Researcher: The target is a DUF3303 domain-containing protein from Actinomycetota, with this sequence: MLFHITHTHDEHTCPAHNDEVMSKTFAIVVDTLKENVNEVLGAWVDPPGHQFFFVVDADDTAQIFAGLFPVFDVGTAQVKPVGDFAAMMELRKELTS

The starting minibinder is: SEEELKKLLKYLVRAVRKQVEKIREEFEEFREFDIEVLLYPNLKVVIVVEKGLSFIIKHLSEERLEYFSKPEGFDDLRNLLKEAVRAIQ

Computed backbone of the complex, before any changes:
């Protein structure tokens, strides 16, 4: 199952100015996600917006909880189920044919 | 001590859970959502707001946890939950 993840950090936890925060949180979060979810399909940053974005394949929310553990105390995580666009369009094509 | 902090956090979490329950009973906008306050083994506290497979995980510092445990923090806790609900709709 695919999930879209947005993590928003604040000005006090911004990793660009704190090497200790960076090394303990954001530098390891992709690897921690990889260890706990089925696959990390993408990871992106928006430094001006104080946000990180991930798309993962996971079986349940507990795997995502475990993967995001390094960043729980440095911001807010938002997780939503998403569909693969090509797969959704193929399904719609079958249902309307 | 770590043991004393853990006891304090357990007490504060329980108090905030009661405040959340009051908010859910009083305001219909939260009826469709599951709201949990969780204490993890590393002594971090989060509020989790869920609807279906969508969820928000928000960290609560000890200071915010204590504030939200009290009647004077009720309206600000409601506002925090309202922002979370809006984020996952």
């Amino acid at each position: 199952m695919l999930f879209h993840i947005t993590h928003t950090h604040d000005e006090h936890t911004c990793p660009a100015h704190n090497d200790e925060v960076m090394s303990k949180t954001f530098a390891i979060v992709v690897d921690t996600l990889k260890e706990n979810v089925n696959e990390v399909l993408g990871a992106w940053v928006d430094p001006p917006g104080h946000q990180f974005f991930f798309v993962v394949d996971a079986d349940d929310t507990a795997q995502i909880f475990a993967g995001l553990f390094p960043v729980f105390d440095v911001g807010t995580a938002q997780v939503k189920p998403v569909g693969d666009f090509a797969a959704m369009m193929e399904l719609r094509k079958e249902l309307t044919s | 001590s770590e043991e004393e902090l853990k006891k304090l956090l357990k007490y504060l979490v329980r108090a905030v859970r009661k405040q959340v329950e009051k908010i859910r009973e009083e305001f219909e906008e939260f009826r469709e959502f599951d709201i949990e306050v969780l204490l993890y083994p590393n002594l971090k506290v989060v509020i989790v707001v869920e609807k279906g497979l969508s969820f928000i995980i928000k960290h609560l510092s000890e200071e915010r946890l204590e504030y939200f445990s009290k009647p004077e923090g009720f309206d600000d806790l409601r506002n925090l939950l309202k922002e979370a609900v809006r984020a996952i709709q």

Modeller: Every structure and every effect on binding described here is a computational prediction, not an experimental measurement.

Researcher: The first candidate makes binder substitutions I57F, H59Y and A87Y. Ile57 touches target Phe65 and Phe72 and pairs its backbone with target Ala77. His59 meets target Asp73, and Ala87's backbone hydrogen-bonds to target Gln78 and Lys80.

Modeller: The calculation disfavors it and finds no reliable pose. The added aromatic rings may crowd the interface, but none can be blamed individually.

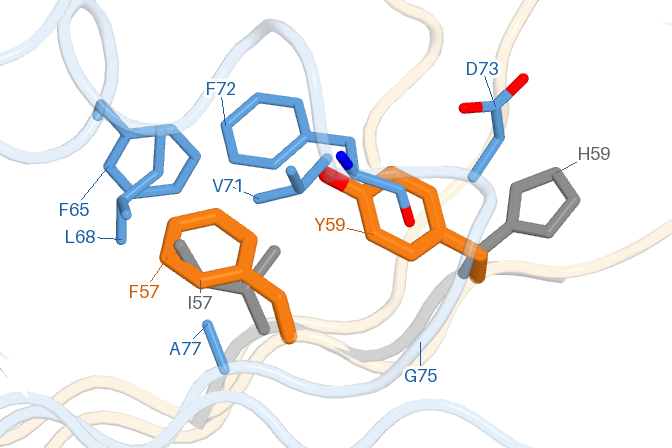
I57F and H59Y overlaid on the earlier pose near target Phe65, Phe72 and Asp73, with old side chains gray, new ones orange and target residues blue. Each close-up shows one of several predicted models, with close polar atoms joined by dashes; some don't hold up in repeat predictions, and the text doesn't count them.

Researcher: What about N42Q, E50Q and L53Q? Asn42 grazes target Phe69, Glu50 has no consistent contact, and Leu53 touches target Met1 and Pro81.

Modeller: A predicted gain makes this the current lead. Gln42 rests against target Phe69, Gln50 brushes target Thr61, and Gln53 adds target Phe3. Binder Lys44 also gains contact with target Phe69, including a hydrogen bond to its backbone. Broader coverage may help, though the credit cannot be divided.

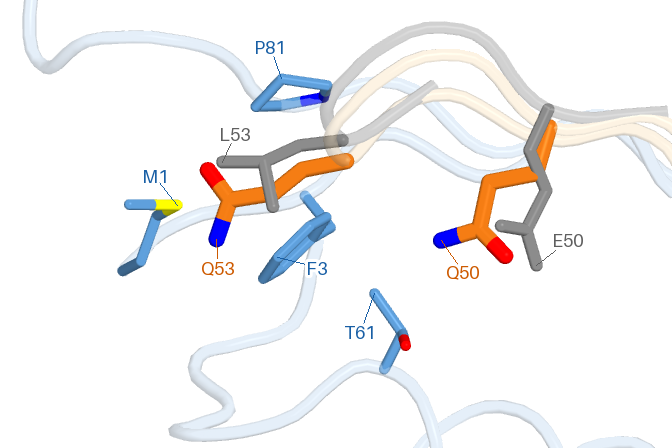
L53Q and E50Q beside target Met1, Phe3, Thr61 and Pro81.

Researcher: Take K44E, F55Y and I57M. Besides its new contacts, Lys44 forms a salt bridge with target Asp73. Phe55 touches target Thr61, Ile64, Phe65 and Val79, pairing backbones with the last. Ile57 meets the target's Phe65 and Phe72.

Modeller: The predicted loss is large, with no dependable pose. Glutamate would probably repel target Asp73, and tyrosine brings a hydroxyl to a largely nonpolar patch, but these effects are not separated.

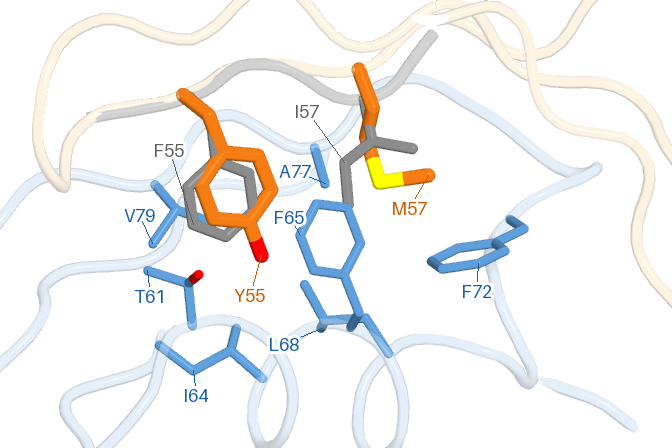
F55Y and I57M overlaid on the earlier pose near target Ile64, Phe65, Phe72 and Val79.

Researcher: And S54W alone? Ser54 lies against target Lys80.

Modeller: It is strongly disfavored by the calculation, and the binder's placement becomes uncertain. Tryptophan may be too big to sit so close to the paired backbones.

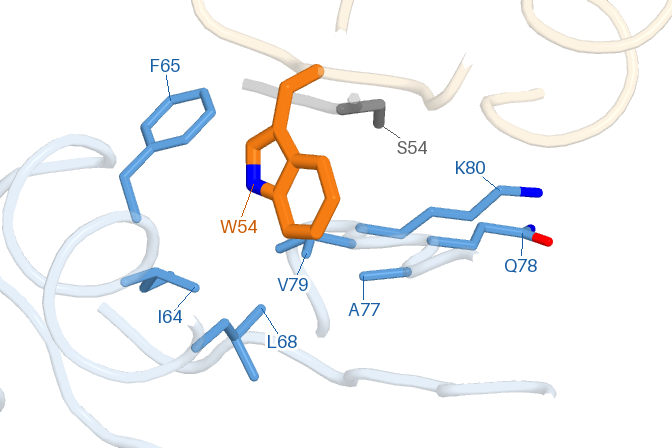
S54W overlaid on the earlier pose near target Gln78, Val79 and Lys80.

Researcher: How does S54I fare at that same contact with target Lys80?

Modeller: Again there is a large predicted loss and no trustworthy pose. The position may need serine's small size, its polarity, or both.

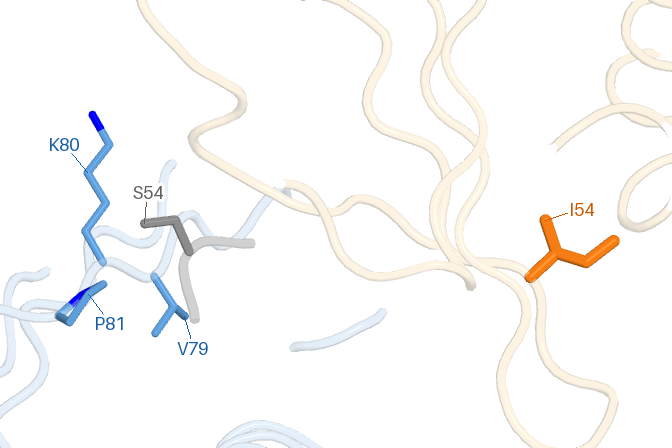
S54I overlaid on the earlier pose beside target Val79, Lys80 and Pro81.

Researcher: Consider I57L, H59V and I88T. Ile57 touches target Phe65 and Phe72, His59 target Asp73, and Ile88, in the binder's third helix, target Lys80.

Modeller: The calculation heavily disfavors the set and cannot place it reliably. Leucine branches farther from the backbone than isoleucine and may fit differently, although either accompanying substitution could be responsible.

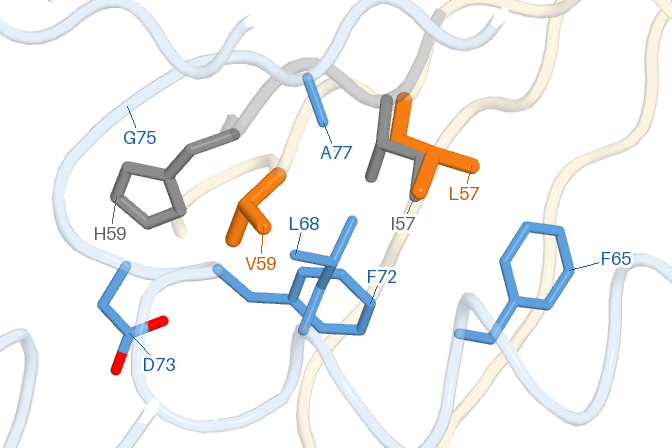
I57L and H59V near target Phe65, Phe72 and Asp73.

Researcher: What does I57M do by itself, where isoleucine contacts those target phenylalanines?

Modeller: It gives a predicted loss, with an uncertain pose. Methionine is also nonpolar, so shape probably matters. Isoleucine is beta-branched, forking right next to the backbone, which suits a strand and may steady the pairing with target Ala77.

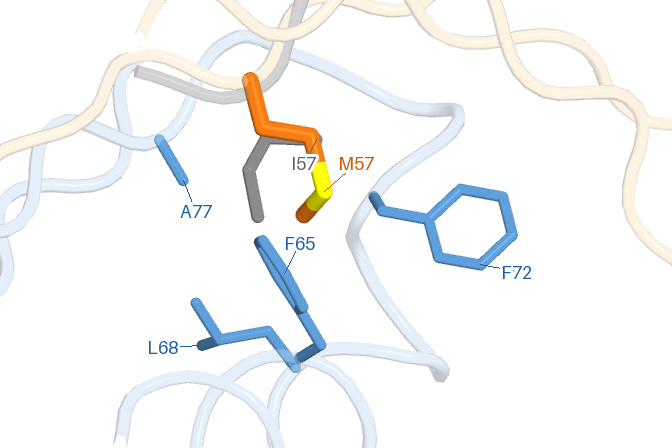
I57M among target Phe65, Leu68, Phe72 and Ala77.

Researcher: Now F55Y, I56T and A87Q. Phe55 covers the patch around target Ile64 and Val79, Ile56 touches target Gln78, and Ala87 hydrogen-bonds through its backbone to target Gln78 and Lys80.

Modeller: A large predicted loss follows, without a credible pose. Each substitution adds polarity, which may be costly where the strands meet. F55Y has appeared in another losing combination, but is not isolated in either.

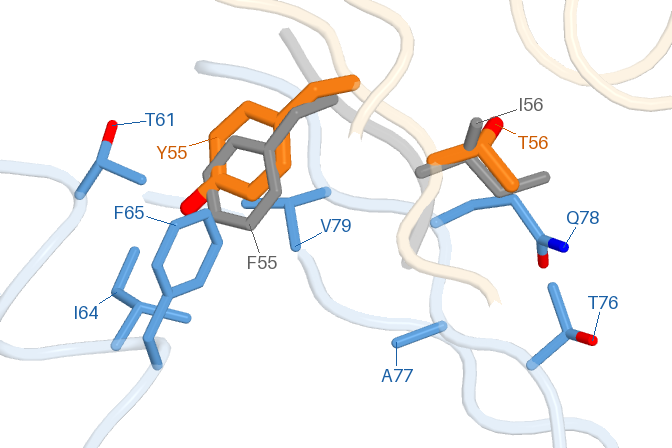
F55Y and I56T near target Thr61, Ile64, Gln78 and Val79.

Researcher: Suppose I57K replaces the isoleucine facing target Phe65 and Phe72.

Modeller: That is sharply disfavored by the calculation, and no convincing pose emerges. Lysine lacks branching, like methionine, and also brings charge into a hydrophobic site, which may explain its greater cost.

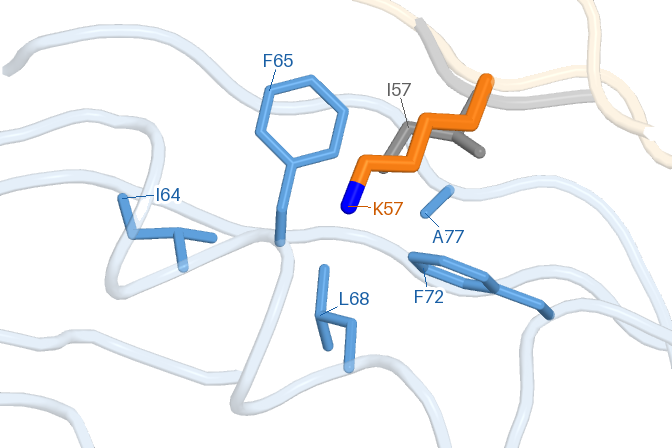
I57K overlaid on the earlier pose near target Phe65, Leu68 and Phe72.

Researcher: What of Y40S, I56V and I57V? Tyr40, on the binder's first strand, touches target Phe69 and Phe72. Ile56 meets target Gln78, and Ile57 target Phe65 and Phe72.

Modeller: The result is a predicted loss. Both valines keep those contacts, consistent with beta-branching preserving the strand, and binder Ala87 adds packing against target Gln78. However, Ser40 has no lasting contact, and binder Lys44 loses its hydrogen bond to target Phe69. The smaller side chains may cover too little surface.

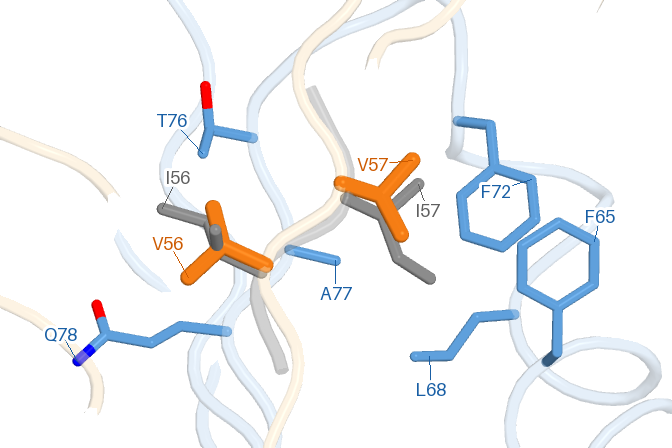
I57V and I56V beside target Phe65, Phe72, Ala77 and Gln78.

Researcher: Then there are Y40E, Q53Y and I88V. Tyr40 touches target Phe69 and Phe72, Gln53 target Met1, Phe3 and Pro81, and Ile88 target Lys80.

Modeller: This candidate is favored by the calculation and becomes the current lead. Glu40 lies against target Phe65 and Phe72, Tyr53 adds target Thr61, and Val88 has no stable contact. Binder Leu38 now reaches target Phe65, binder Pro41 meets target Phe69, and binder Gln50 hydrogen-bonds to target Thr61.

Meanwhile, binder Phe55 loses target Phe65, and the hydrogen bonds from binder Lys58 to target Thr76 and binder Ala87 to target Lys80 disappear. The binder seems to settle differently against the target's helix, a benefit attributable to no single substitution.

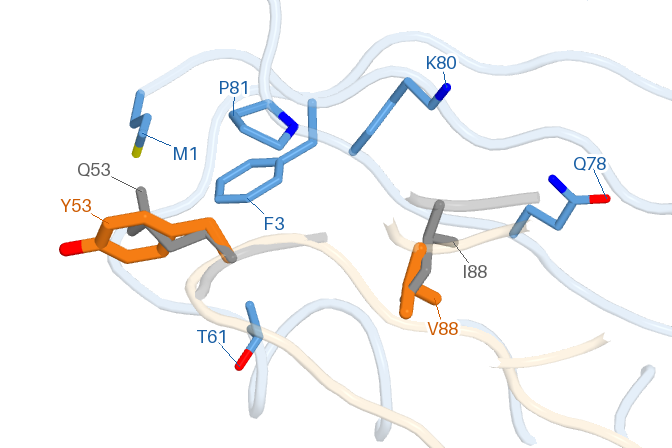
Q53Y and I88V near target Met1, Phe3, Thr61, Lys80 and Pro81.

Researcher: And Y53D? That loop tyrosine touches target Met1, Phe3, Thr61 and Pro81.

Modeller: It brings a large predicted loss. Asp53 keeps all but target Met1, so the cost may come mainly from placing a carboxylate against a mostly nonpolar surface.

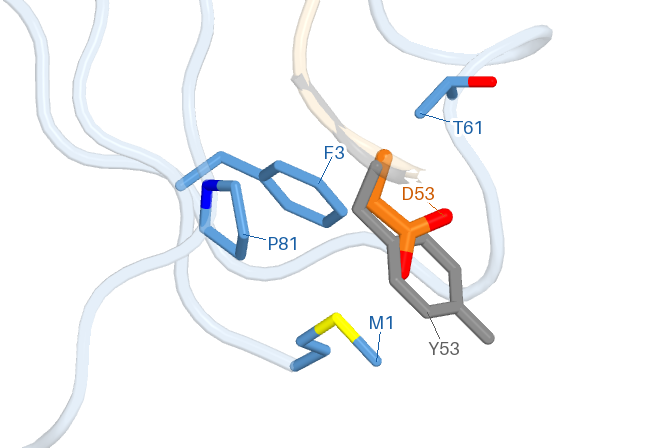
Y53D beside target Met1, Phe3, Thr61 and Pro81.

Researcher: How about E40L, where glutamate lies against target Phe65 and Phe72?

Modeller: The calculation strongly disfavors it. Leu40 keeps both contacts and adds target Phe69, while binder Gln50 loses its hydrogen bond to target Thr61. Leucine would seem well suited to aromatic neighbours, and the contacts do not readily explain so large a drop.

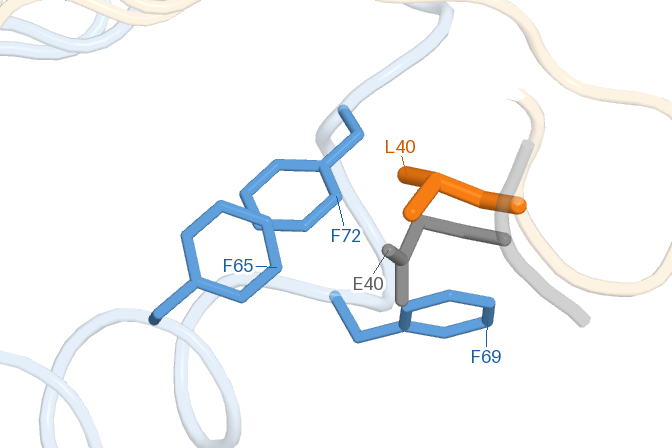
E40L beside target Phe65, Phe69 and Phe72.

Researcher: What happens with I56M? In the current lead, Ile56 touches target Thr76 and Gln78.

Modeller: The predicted loss is severe, and the pose is unresolved. As at the neighbouring position, a flexible chain may support the strand less well than a beta-branched one.

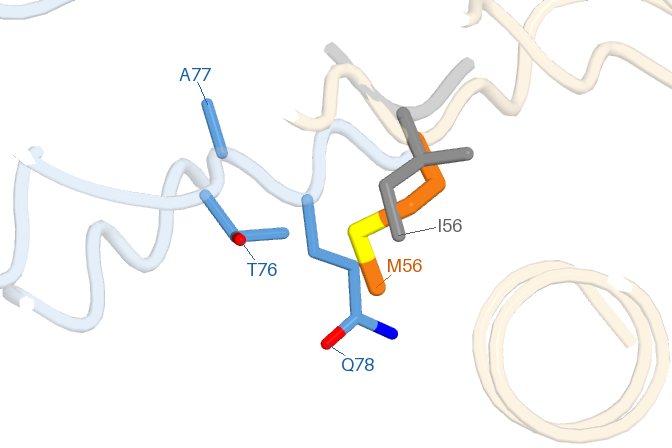
I56M beside target Thr76, Ala77 and Gln78.

Researcher: And I56S, facing the same target Thr76 and Gln78?

Modeller: It too is heavily disfavored by the calculation, with no secure placement. Those neighbours are polar, but serine gives up both branching and nonpolar bulk, which probably matter more than a possible hydrogen bond.

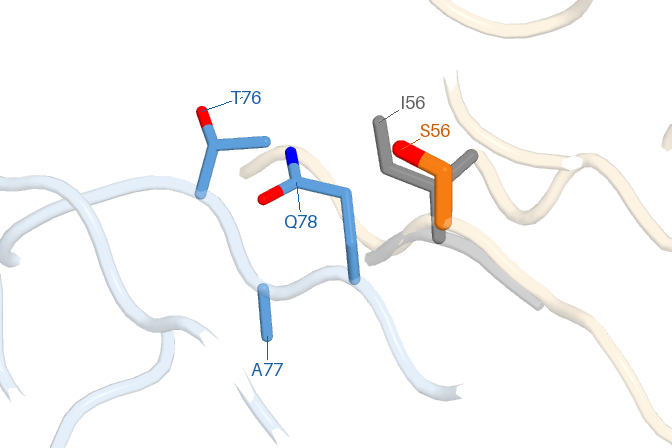
I56S beside target Thr76, Ala77 and Gln78.

Researcher: Y53L restores the starting residue where tyrosine meets target Met1, Phe3, Thr61 and Pro81. What follows?

Modeller: Predicted binding is essentially unchanged, and the current lead keeps tyrosine. Leu53 touches only target Met1 and Pro81, so the ring's extra contacts appear dispensable. This supports the idea that aspartate's problem is its charge.

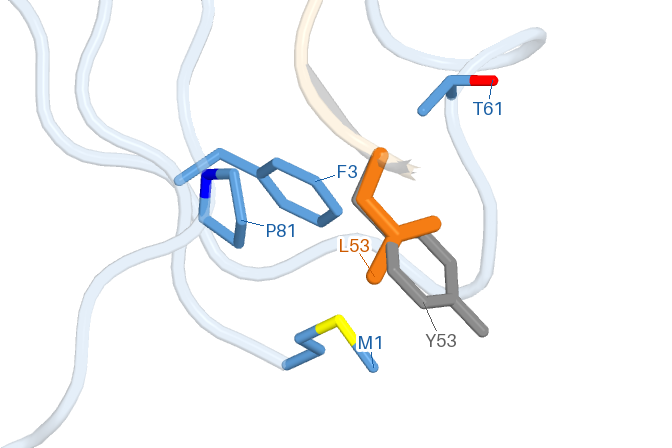
Y53L beside target Met1, Phe3, Thr61 and Pro81.

Researcher: What about V48G? Val48, on the binder's second strand, rests against target Phe65.

Modeller: A large predicted loss results, with no reliable pose. Glycine removes the hydrophobic contact and loosens the backbone, so both the interface and the binder's own sheet may suffer.

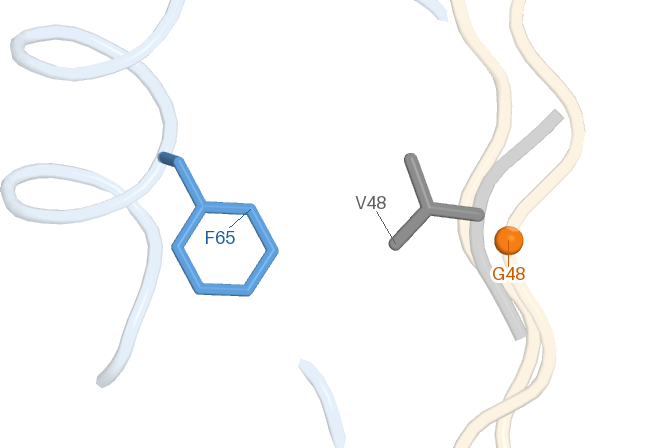
V48G beside target Phe65.

Researcher: Take P41I, Q50T and S54L. Pro41 touches target Phe69, Gln50 hydrogen-bonds to target Thr61, and Ser54 meets target Lys80.

Modeller: The calculation strongly disfavors them and leaves the placement in doubt. Leu54 fits the pattern of larger nonpolar residues faring badly there, but threonine's shorter reach or the loss of proline could also contribute.

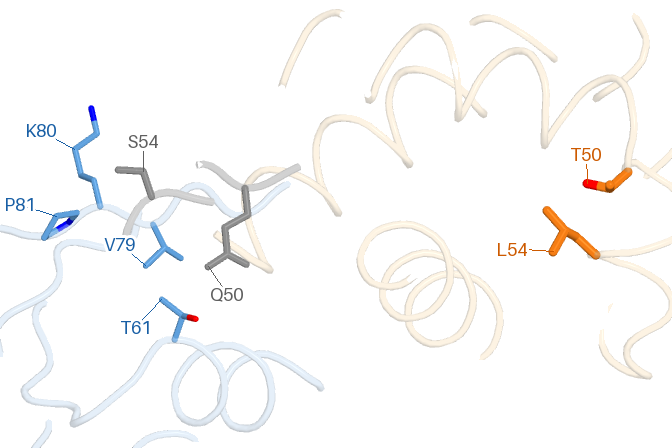
S54L and Q50T overlaid on the earlier pose near target Thr61, Lys80 and Pro81.

Researcher: And H59P? His59, on the binder's third strand, touches target Asp73.

Modeller: It yields a predicted gain and becomes the current lead. Pro59 keeps the contact with target Asp73 and adds target Gly75. Its compact, rigid ring may fit this target loop closely, while sitting beyond the backbone pairing that proline could disrupt.

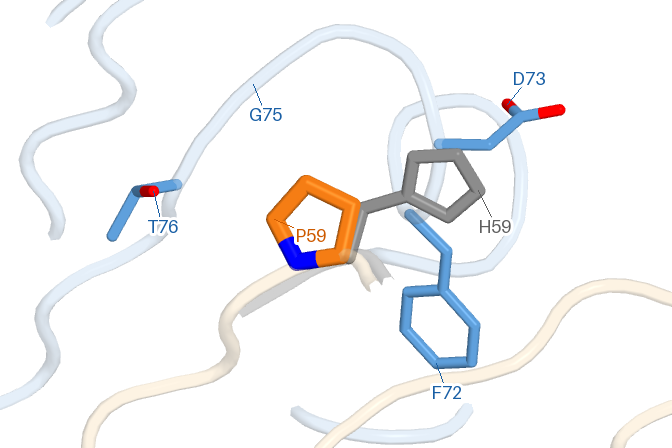
H59P beside target Phe72, Asp73, Gly75 and Thr76.

Researcher: Which design comes out best overall?

Modeller: That one, carrying Y40E, N42Q, E50Q, L53Y, H59P and I88V relative to the start. It shows a large predicted gain and a confidently modelled interface. Its sequence is: SEEELKKLLKYLVRAVRKQVEKIREEFEEFREFDIEVLLEPQLKVVIVVQKGYSFIIKPLSEERLEYFSKPEGFDDLRNLLKEAVRAVQ

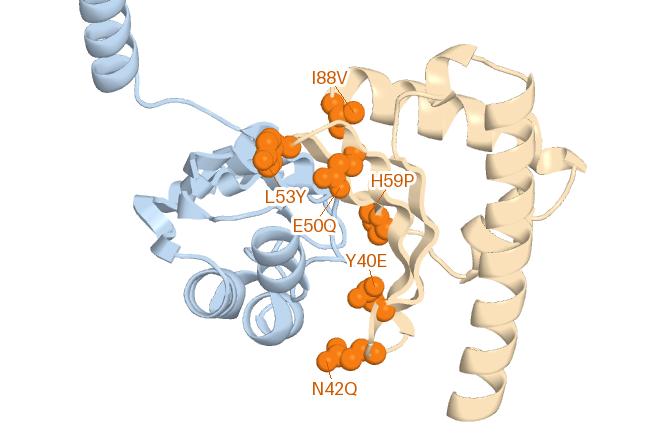
The final complex, with the target pale blue, the binder pale orange and side chains that differ from the start as orange spheres.

Researcher: So what does this target want from a binder?

Modeller: The predictions favor a strand whose backbone pairs with target Ala77 and Val79 through binder Ile57 and Phe55. They favor nonpolar, beta-branched side chains at binder positions 48, 56 and 57, with Val48 against target Phe65, Ile56 across target Thr76 and Gln78, and Ile57 against target Phe65 and Phe72. Binder Phe55 covers target Ile64 and Val79, though it is never changed alone.

Around that core, they favor small, polar serine at binder position 54, tyrosine or leucine at 53, proline at 59, and glutamate over leucine at 40. The best design also keeps binder Lys44's salt bridge to target Asp73 and binder Gln50's hydrogen bond to target Thr61, neither tested separately.

The calculations argue against lysine at binder position 57, aspartate at 53, bulky nonpolar residues at 54, glycine at 48, and unbranched side chains at 56 or 57. More hydrophobic contact does not by itself ensure better predicted binding.